Biochemist: Which surface of the target, an OsmC-like protein from Actinomycetes, does this antibody Fv cover? Here are the sequences, numbered sequentially along each chain rather than by an antibody scheme.

Target: MTTLSPFGVTAGAGSLRPVAGVTLPHTWTTDGIVGHPASNGAQVLHLAVAVCVLDDTFREALELGIEVTGVAATADGTFDDGWRSTGIVYTLTVDSPAAADDIARLVARVDDVAEIPQALRAGTDVRRSTGD

Starting design: VH: QVQLQQSDAELVKPGASVKISCKASGYTFAQSLLHWAKQKPEQGLEWIGYIITINDMIKYNEKFKGKATLTADKSSSTAYMQLNSLTSEDSAVYFCKRGSYKHWGQGTTLTVSS VL: DIQMTQSPASLSVSVGETVTITCRASENIKKYLAWYQQKQGKSPQLLVYAGDYLADGVPSRFSGSGSGTQYSLKINSLQSEDFGSYYCQHSSMEGGTFGGGTRLEIK

Structural biologist: It covers a helical stretch from Arg59 to Leu64, the loop running on to Val68, a second helix bearing Arg105 and Arg109, and a loop carrying Trp28. Every structure and binding outcome here is computed, and none is measured.

Biochemist: The first variant changes heavy Leu33 to Asp and light Lys31 to Ser. The leucine rests against target Leu62 and Glu63, and the lysine's backbone hydrogen-bonds to target Arg109. Tighter, looser or the same?

Structural biologist: Far looser, by prediction, with no reliable pose. A carboxylate beside Leu62 and the acidic Glu63 is a plausible cause, though the mutations cannot be separated.

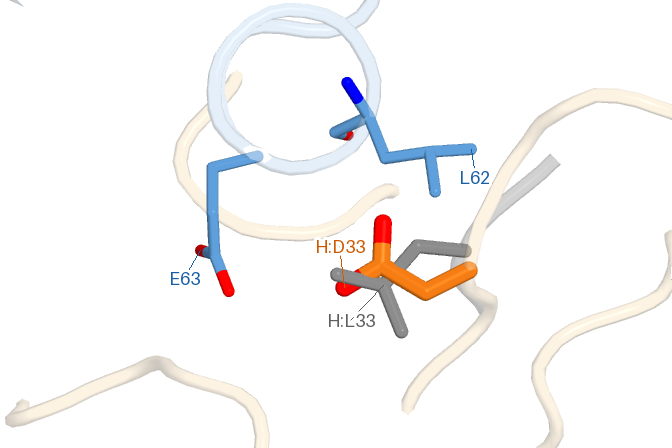
Heavy Leu33 to Asp near target Leu62 and Glu63, with the old side chain gray, the new orange and target residues blue. In every panel, a dashed line is a polar contact in that particular model; a bond that most other predictions lack is treated as absent in the text.

Biochemist: Heavy Gln31 hydrogen-bonds to the target's Val68 backbone. Light Tyr32 hydrogen-bonds to target Arg59 and Glu60 and leans on Glu60 and Arg109. How do Gln31 to Glu and Tyr32 to Trp affect the bound state?

Structural biologist: It is predicted to be greatly destabilised, leaving the placement uncertain. Tryptophan lacks the bridging hydroxyl and glutamate lacks the amide donor; either loss could matter.

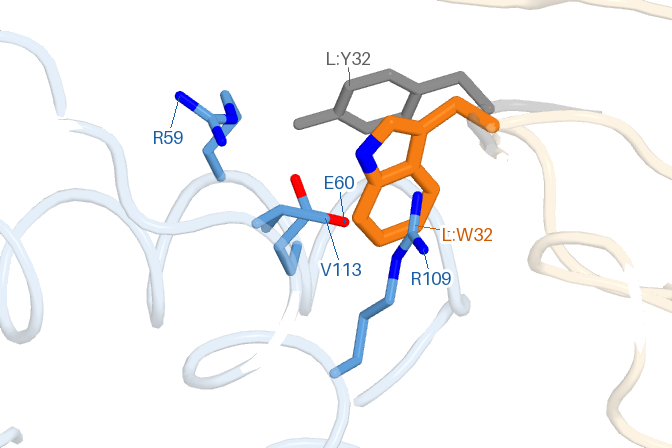
Light Tyr32 to Trp beside target Arg59, Glu60, Arg109 and Val113.

Biochemist: Heavy Ser32 only grazes target Leu62, as light Ser92 does target Glu63. With heavy Ser32 to Gly and light Ser92 to Ile, would the binder lose grip?

Structural biologist: Yes, its predicted grip loosens sharply, and no clear pose emerges. Such faint contacts don't explain that; altered loop shape might.

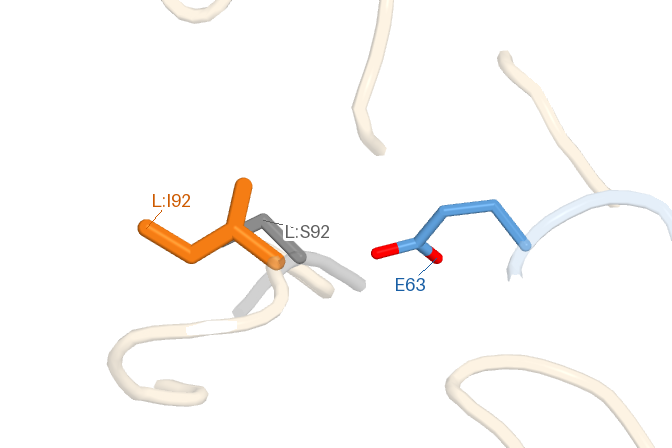
Light Ser92 to Ile near target Glu63.

Biochemist: Your verdict on light Lys31 to Gly with light Ser92 to Thr, at those same contacts with target Arg109 and Glu63?

Structural biologist: Much looser in the model, without a dependable pose. Glycine keeps the backbone atoms that make the bond, so any harm from it is probably indirect, perhaps through flexibility.

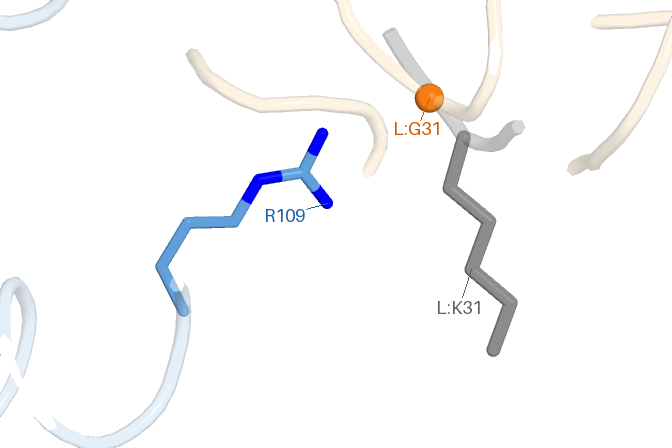
Light Lys31 to Gly beside target Arg109.

Biochemist: Take light Tyr32 to Thr, at the bridge to target Arg59 and Glu60, with light Asp56 to Asn. The aspartate forms a salt bridge with target Arg105 but lies near target Asp102. What happens to the complex?

Structural biologist: It is predicted to be severely destabilised, with no settled arrangement. Threonine is probably too short to replace tyrosine, and asparagine gives up the salt bridge along with any repulsion.

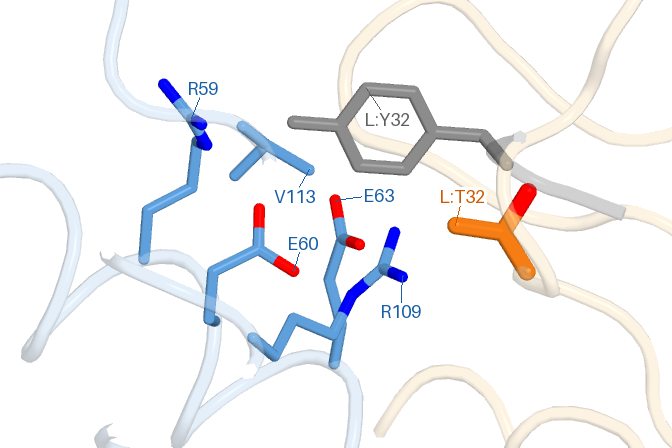
Light Tyr32 to Thr among target Arg59, Glu60, Glu63 and Arg109.

Biochemist: Would heavy Gln31 to Tyr, at the bond to target Val68, cost grip alongside light Met93 to Lys? The methionine lies against target Arg59.

Structural biologist: Yes, a great deal of predicted grip, and the pose is doubtful. Lysine would bring positive charge to an arginine, while tyrosine may not reproduce glutamine's bond.

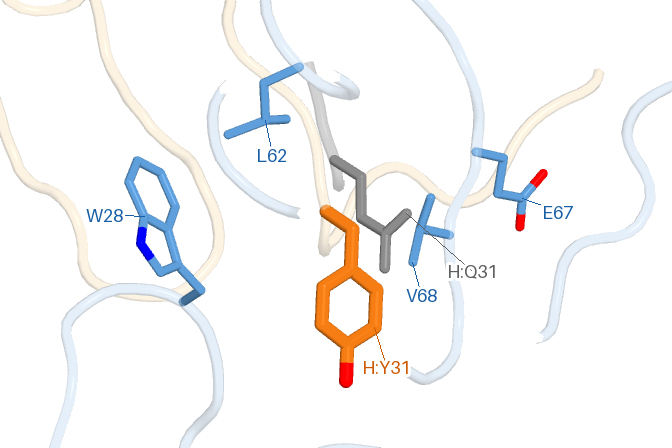
Heavy Gln31 to Tyr near target Trp28, Leu62, Glu67 and Val68.

Biochemist: Heavy Arg98 lies against target Gly65 and hydrogen-bonds to its backbone; heavy Gly99 skims target Leu62 and Glu63. Tighter or looser with Arg98 to Gln and Gly99 to Lys?

Structural biologist: Far looser, as computed, with no trustworthy placement. Glutamine may fall short of Gly65, and lysine may not fit where glycine sits.

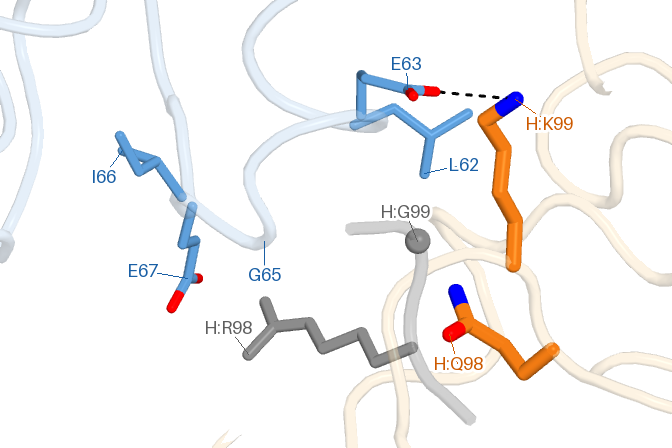
Heavy Arg98 to Gln and Gly99 to Lys near target Leu62, Glu63 and Gly65.

Biochemist: How does the bound state take heavy Ser32 to Tyr with heavy Leu33 to His? The serine brushes target Leu62, and the leucine covers Leu62 and Glu63.

Structural biologist: It is predicted to be strongly destabilised, and the model cannot place the binder reliably. Two rings may crowd this spot, and histidine is a polar substitute for leucine.

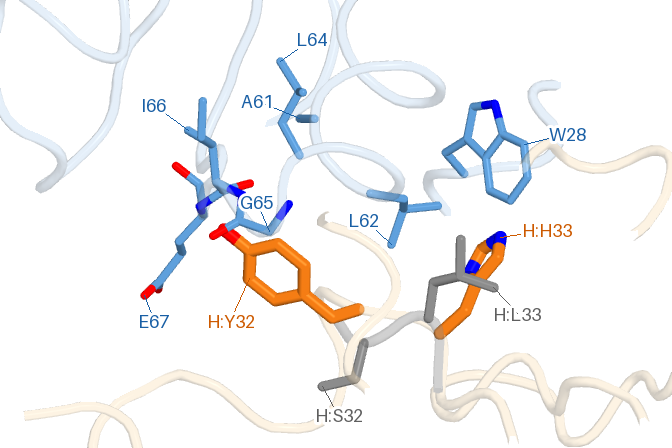
Heavy Ser32 to Tyr and Leu33 to His near target Leu62, Leu64 and Gly65.

Biochemist: Heavy Thr28 hydrogen-bonds to target Glu67, and light Tyr53 just reaches target Arg105, Ala108 and Arg109. Would Thr28 to Asn with Tyr53 to Trp lose grip?

Structural biologist: No, its predicted grip tightens, and this variant becomes the incumbent. Asn28 keeps the bond and adds packing on Glu67, while Trp53 settles against Arg105 and Arg109. A broad indole suits arginine side chains, though either mutation could contribute. Light Met93 gains packing and a backbone bond to target Glu63, as light Ser91 loses its bond there.

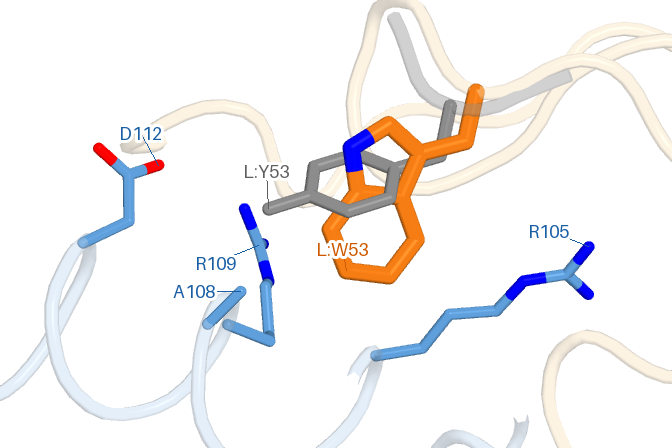
Light Tyr53 to Trp beside target Arg105, Ala108, Arg109 and Asp112.

Biochemist: In this incumbent, light Lys30 and Lys31 both hydrogen-bond through their backbones to target Arg109. Your verdict on Lys30 to Glu with Lys31 to Tyr?

Structural biologist: Looser, by prediction. Both bonds disappear and the new residues hardly reach Arg109, although light Met93 picks up target Trp28. The loop probably shifts, and the opposite charge yields no salt bridge.

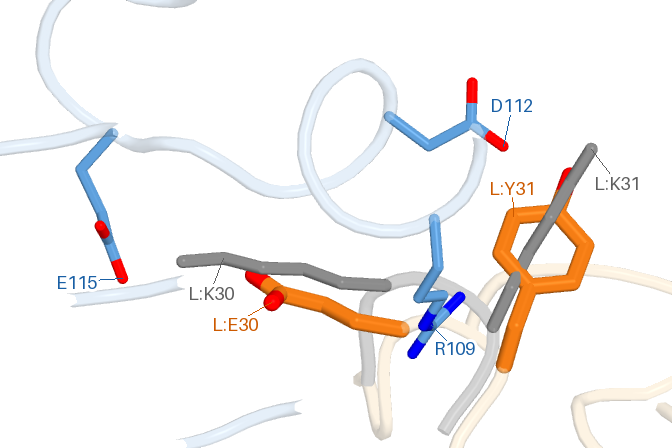
Light Lys30 to Glu and Lys31 to Tyr near target Arg109, Asp112 and Glu115.

Biochemist: Heavy Ser100 shares a backbone-to-backbone hydrogen bond with target Glu63. Light Met93 touches target Arg59, Leu62 and Glu63, bonding to the last. What do Ser100 to His and Met93 to Trp do to the bound state?

Structural biologist: It is destabilised in the model. His100 keeps its bond and adds packing, but Trp93 lies on target Trp28 and Arg59, giving up Leu62 and Glu63. Heavy Asn28 also loses target Glu67, and heavy Leu33 loses Leu62. The rigid ring may displace the binder where methionine adapts.

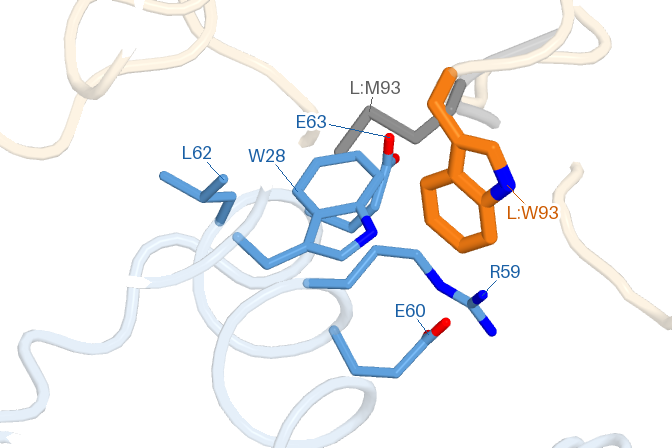
Light Met93 to Trp among target Trp28, Arg59, Leu62 and Glu63.

Biochemist: Would heavy Ser100 to Val, at that same backbone bond, weaken the grip together with heavy Tyr101 to Ser? The tyrosine only brushes target Leu64.

Structural biologist: No, predicted grip stays about the same, and the incumbent remains. Val100 keeps the bond and meets Leu64, while Ser101 makes only glancing contacts. A bond between backbones can evidently survive different side chains.

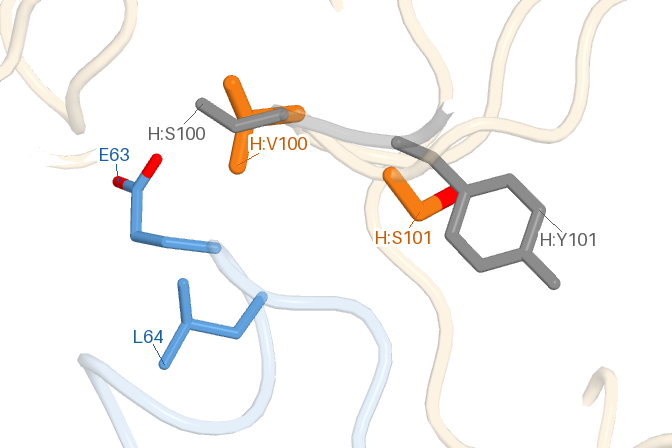
Heavy Ser100 to Val and Tyr101 to Ser near target Glu63 and Leu64.

Biochemist: Light Tyr49, in the framework, rests on target Leu64 and hydrogen-bonds to target Arg105. Tighter or looser with Tyr49 to Phe plus heavy Leu33 to Gly, at the Leu62 and Glu63 contact?

Structural biologist: Far looser, as modelled. Phe49 keeps Leu64 but has no hydroxyl for Arg105, and Gly33 scarcely meets Leu62. Heavy Asn28, Gln31 and Arg98 all lose their bonds to the target loop, suggesting that removing leucine's bulk unseats the heavy chain.

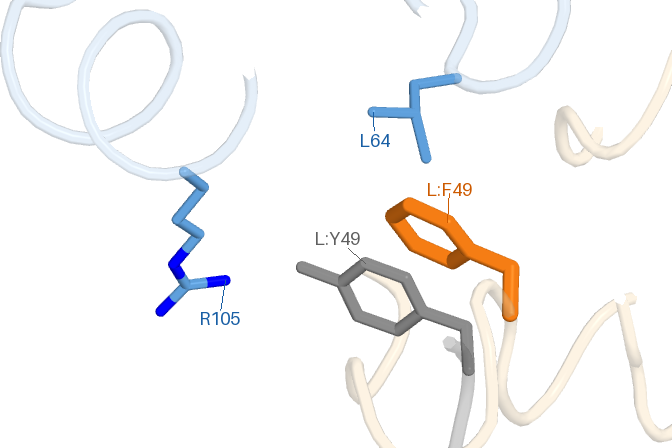
Light Tyr49 to Phe beside target Leu64 and Arg105.

Biochemist: Light Tyr32 still bonds to target Arg59 and Glu60 and touches Arg109 and Val113; light Ser91 grazes target Glu63. How do Tyr32 to Arg and Ser91 to Tyr affect the complex?

Structural biologist: It is predicted to be greatly destabilised, with no convincing pose. Arginine could pair with Glu60 but would sit between two target arginines. Like tryptophan and threonine, it probably cannot match tyrosine's ring and hydroxyl, though Tyr91 may also crowd the site.

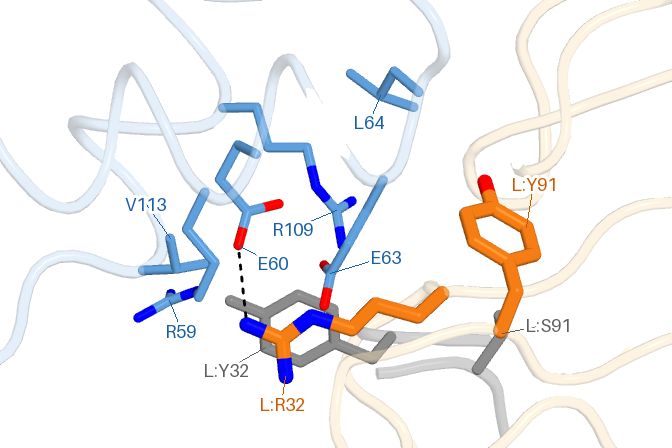
Light Tyr32 to Arg and Ser91 to Tyr near target Arg59, Glu60, Glu63 and Arg109.

Biochemist: Light Trp53 lies on target Arg105 and Arg109, and light Ser92 skims target Glu63. Would Trp53 to Tyr with Ser92 to Asn lose grip?

Structural biologist: Yes, the expected grip loosens. Tyr53 holds Arg105 but not Arg109, while Asn92 stays marginal. That suggests the larger ring is useful for spanning both arginines.

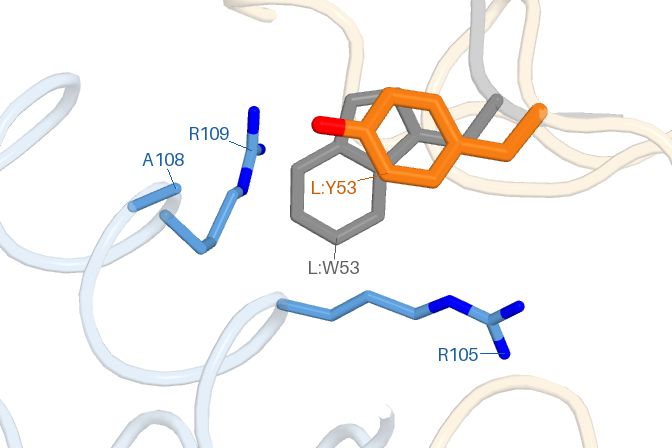
Light Trp53 to Tyr beside target Arg105, Ala108 and Arg109.

Biochemist: Neither heavy Thr53 nor light Leu33 makes steady contact with the target. Your verdict on heavy Thr53 to Val with light Leu33 to Phe?

Structural biologist: Tighter, by prediction, making this the incumbent. Neither new residue makes steady contact either. Heavy Met57 gains packing on target Trp28, heavy Ser100 on Glu63 and light Trp53 on Leu64, while heavy Asn28 loses its bond to Glu67 and heavy Ile54 leaves Leu62. The effect is presumably indirect, through the seating of the loops.

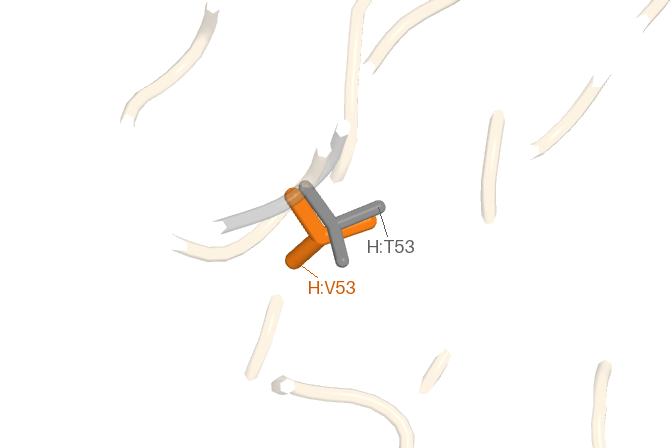
Heavy Thr53 to Val, with no target residue close enough to draw.

Biochemist: Heavy Tyr101 now rests on target Leu64, and light Trp53 on target Leu64, Arg105 and Arg109. What do Tyr101 to Phe and Trp53 to His do to the bound state?

Structural biologist: It is strongly destabilised in the prediction. Phe101 only skims Glu63 and Leu64, His53 hardly reaches Arg105, and heavy Ser100 loses a hydrogen bond to Glu63. Since position 101 tolerates serine in an earlier variant, the smaller ring at 53 is the likelier cause.

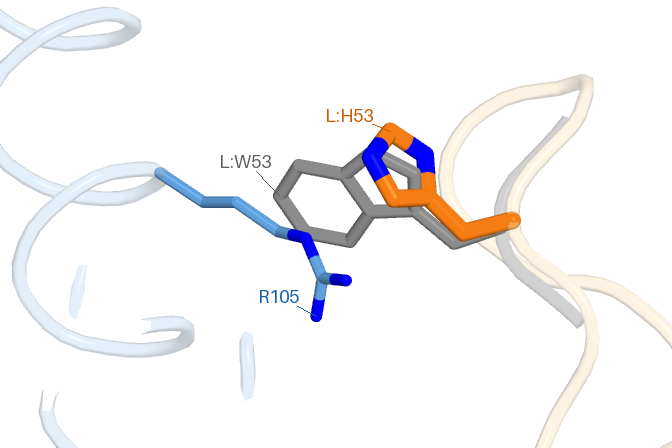
Light Trp53 to His near target Arg105.

Biochemist: Which design comes out best overall?

Structural biologist: The one carrying heavy Thr28 to Asn and Thr53 to Val, with light Leu33 to Phe and Tyr53 to Trp. It is predicted to bind far better than the start, with a confidently modelled interface.

Final design: VH: QVQLQQSDAELVKPGASVKISCKASGYNFAQSLLHWAKQKPEQGLEWIGYIIVINDMIKYNEKFKGKATLTADKSSSTAYMQLNSLTSEDSAVYFCKRGSYKHWGQGTTLTVSS VL: DIQMTQSPASLSVSVGETVTITCRASENIKKYFAWYQQKQGKSPQLLVYAGDWLADGVPSRFSGSGSGTQYSLKINSLQSEDFGSYYCQHSSMEGGTFGGGTRLEIK

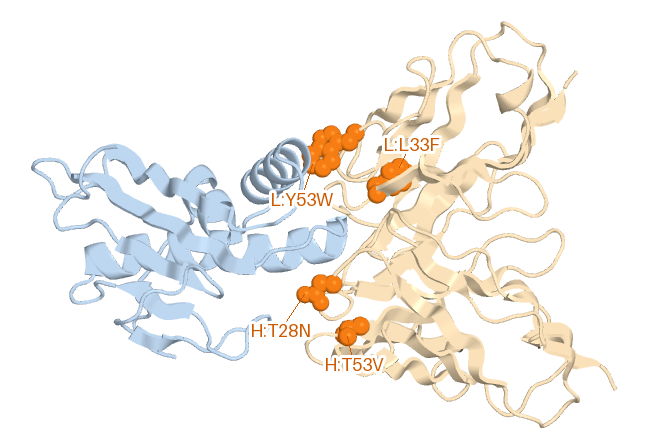
The final complex, with the target pale blue, the binder pale orange and side chains that differ from the start as orange spheres.

Biochemist: So what does this target want from a binder?

Structural biologist: With the caveat that the mutations come in pairs, the predictions favor a broad aromatic at light 53 across target Leu64, Arg105 and Arg109. They favor tyrosines at light 32, for Arg59 and Glu60, and light 49, for Leu64 and Arg105. Heavy Leu33 and light Met93 supply nonpolar packing around Leu62 and Glu63, while heavy Ile52, Ile54 and Met57 cover Trp28.

Backbone bonds recur too: heavy Gln31 and Arg98 reach the target's main chain at Val68 and Gly65, heavy 100 pairs with Glu63, and light Lys30 and Lys31 offer their main chain to Arg109. The predictions argue against a polar or tiny residue at heavy 33, a smaller ring at light 53, replacing light Tyr32 or Lys31, and assuming that a residue with little contact is free to change.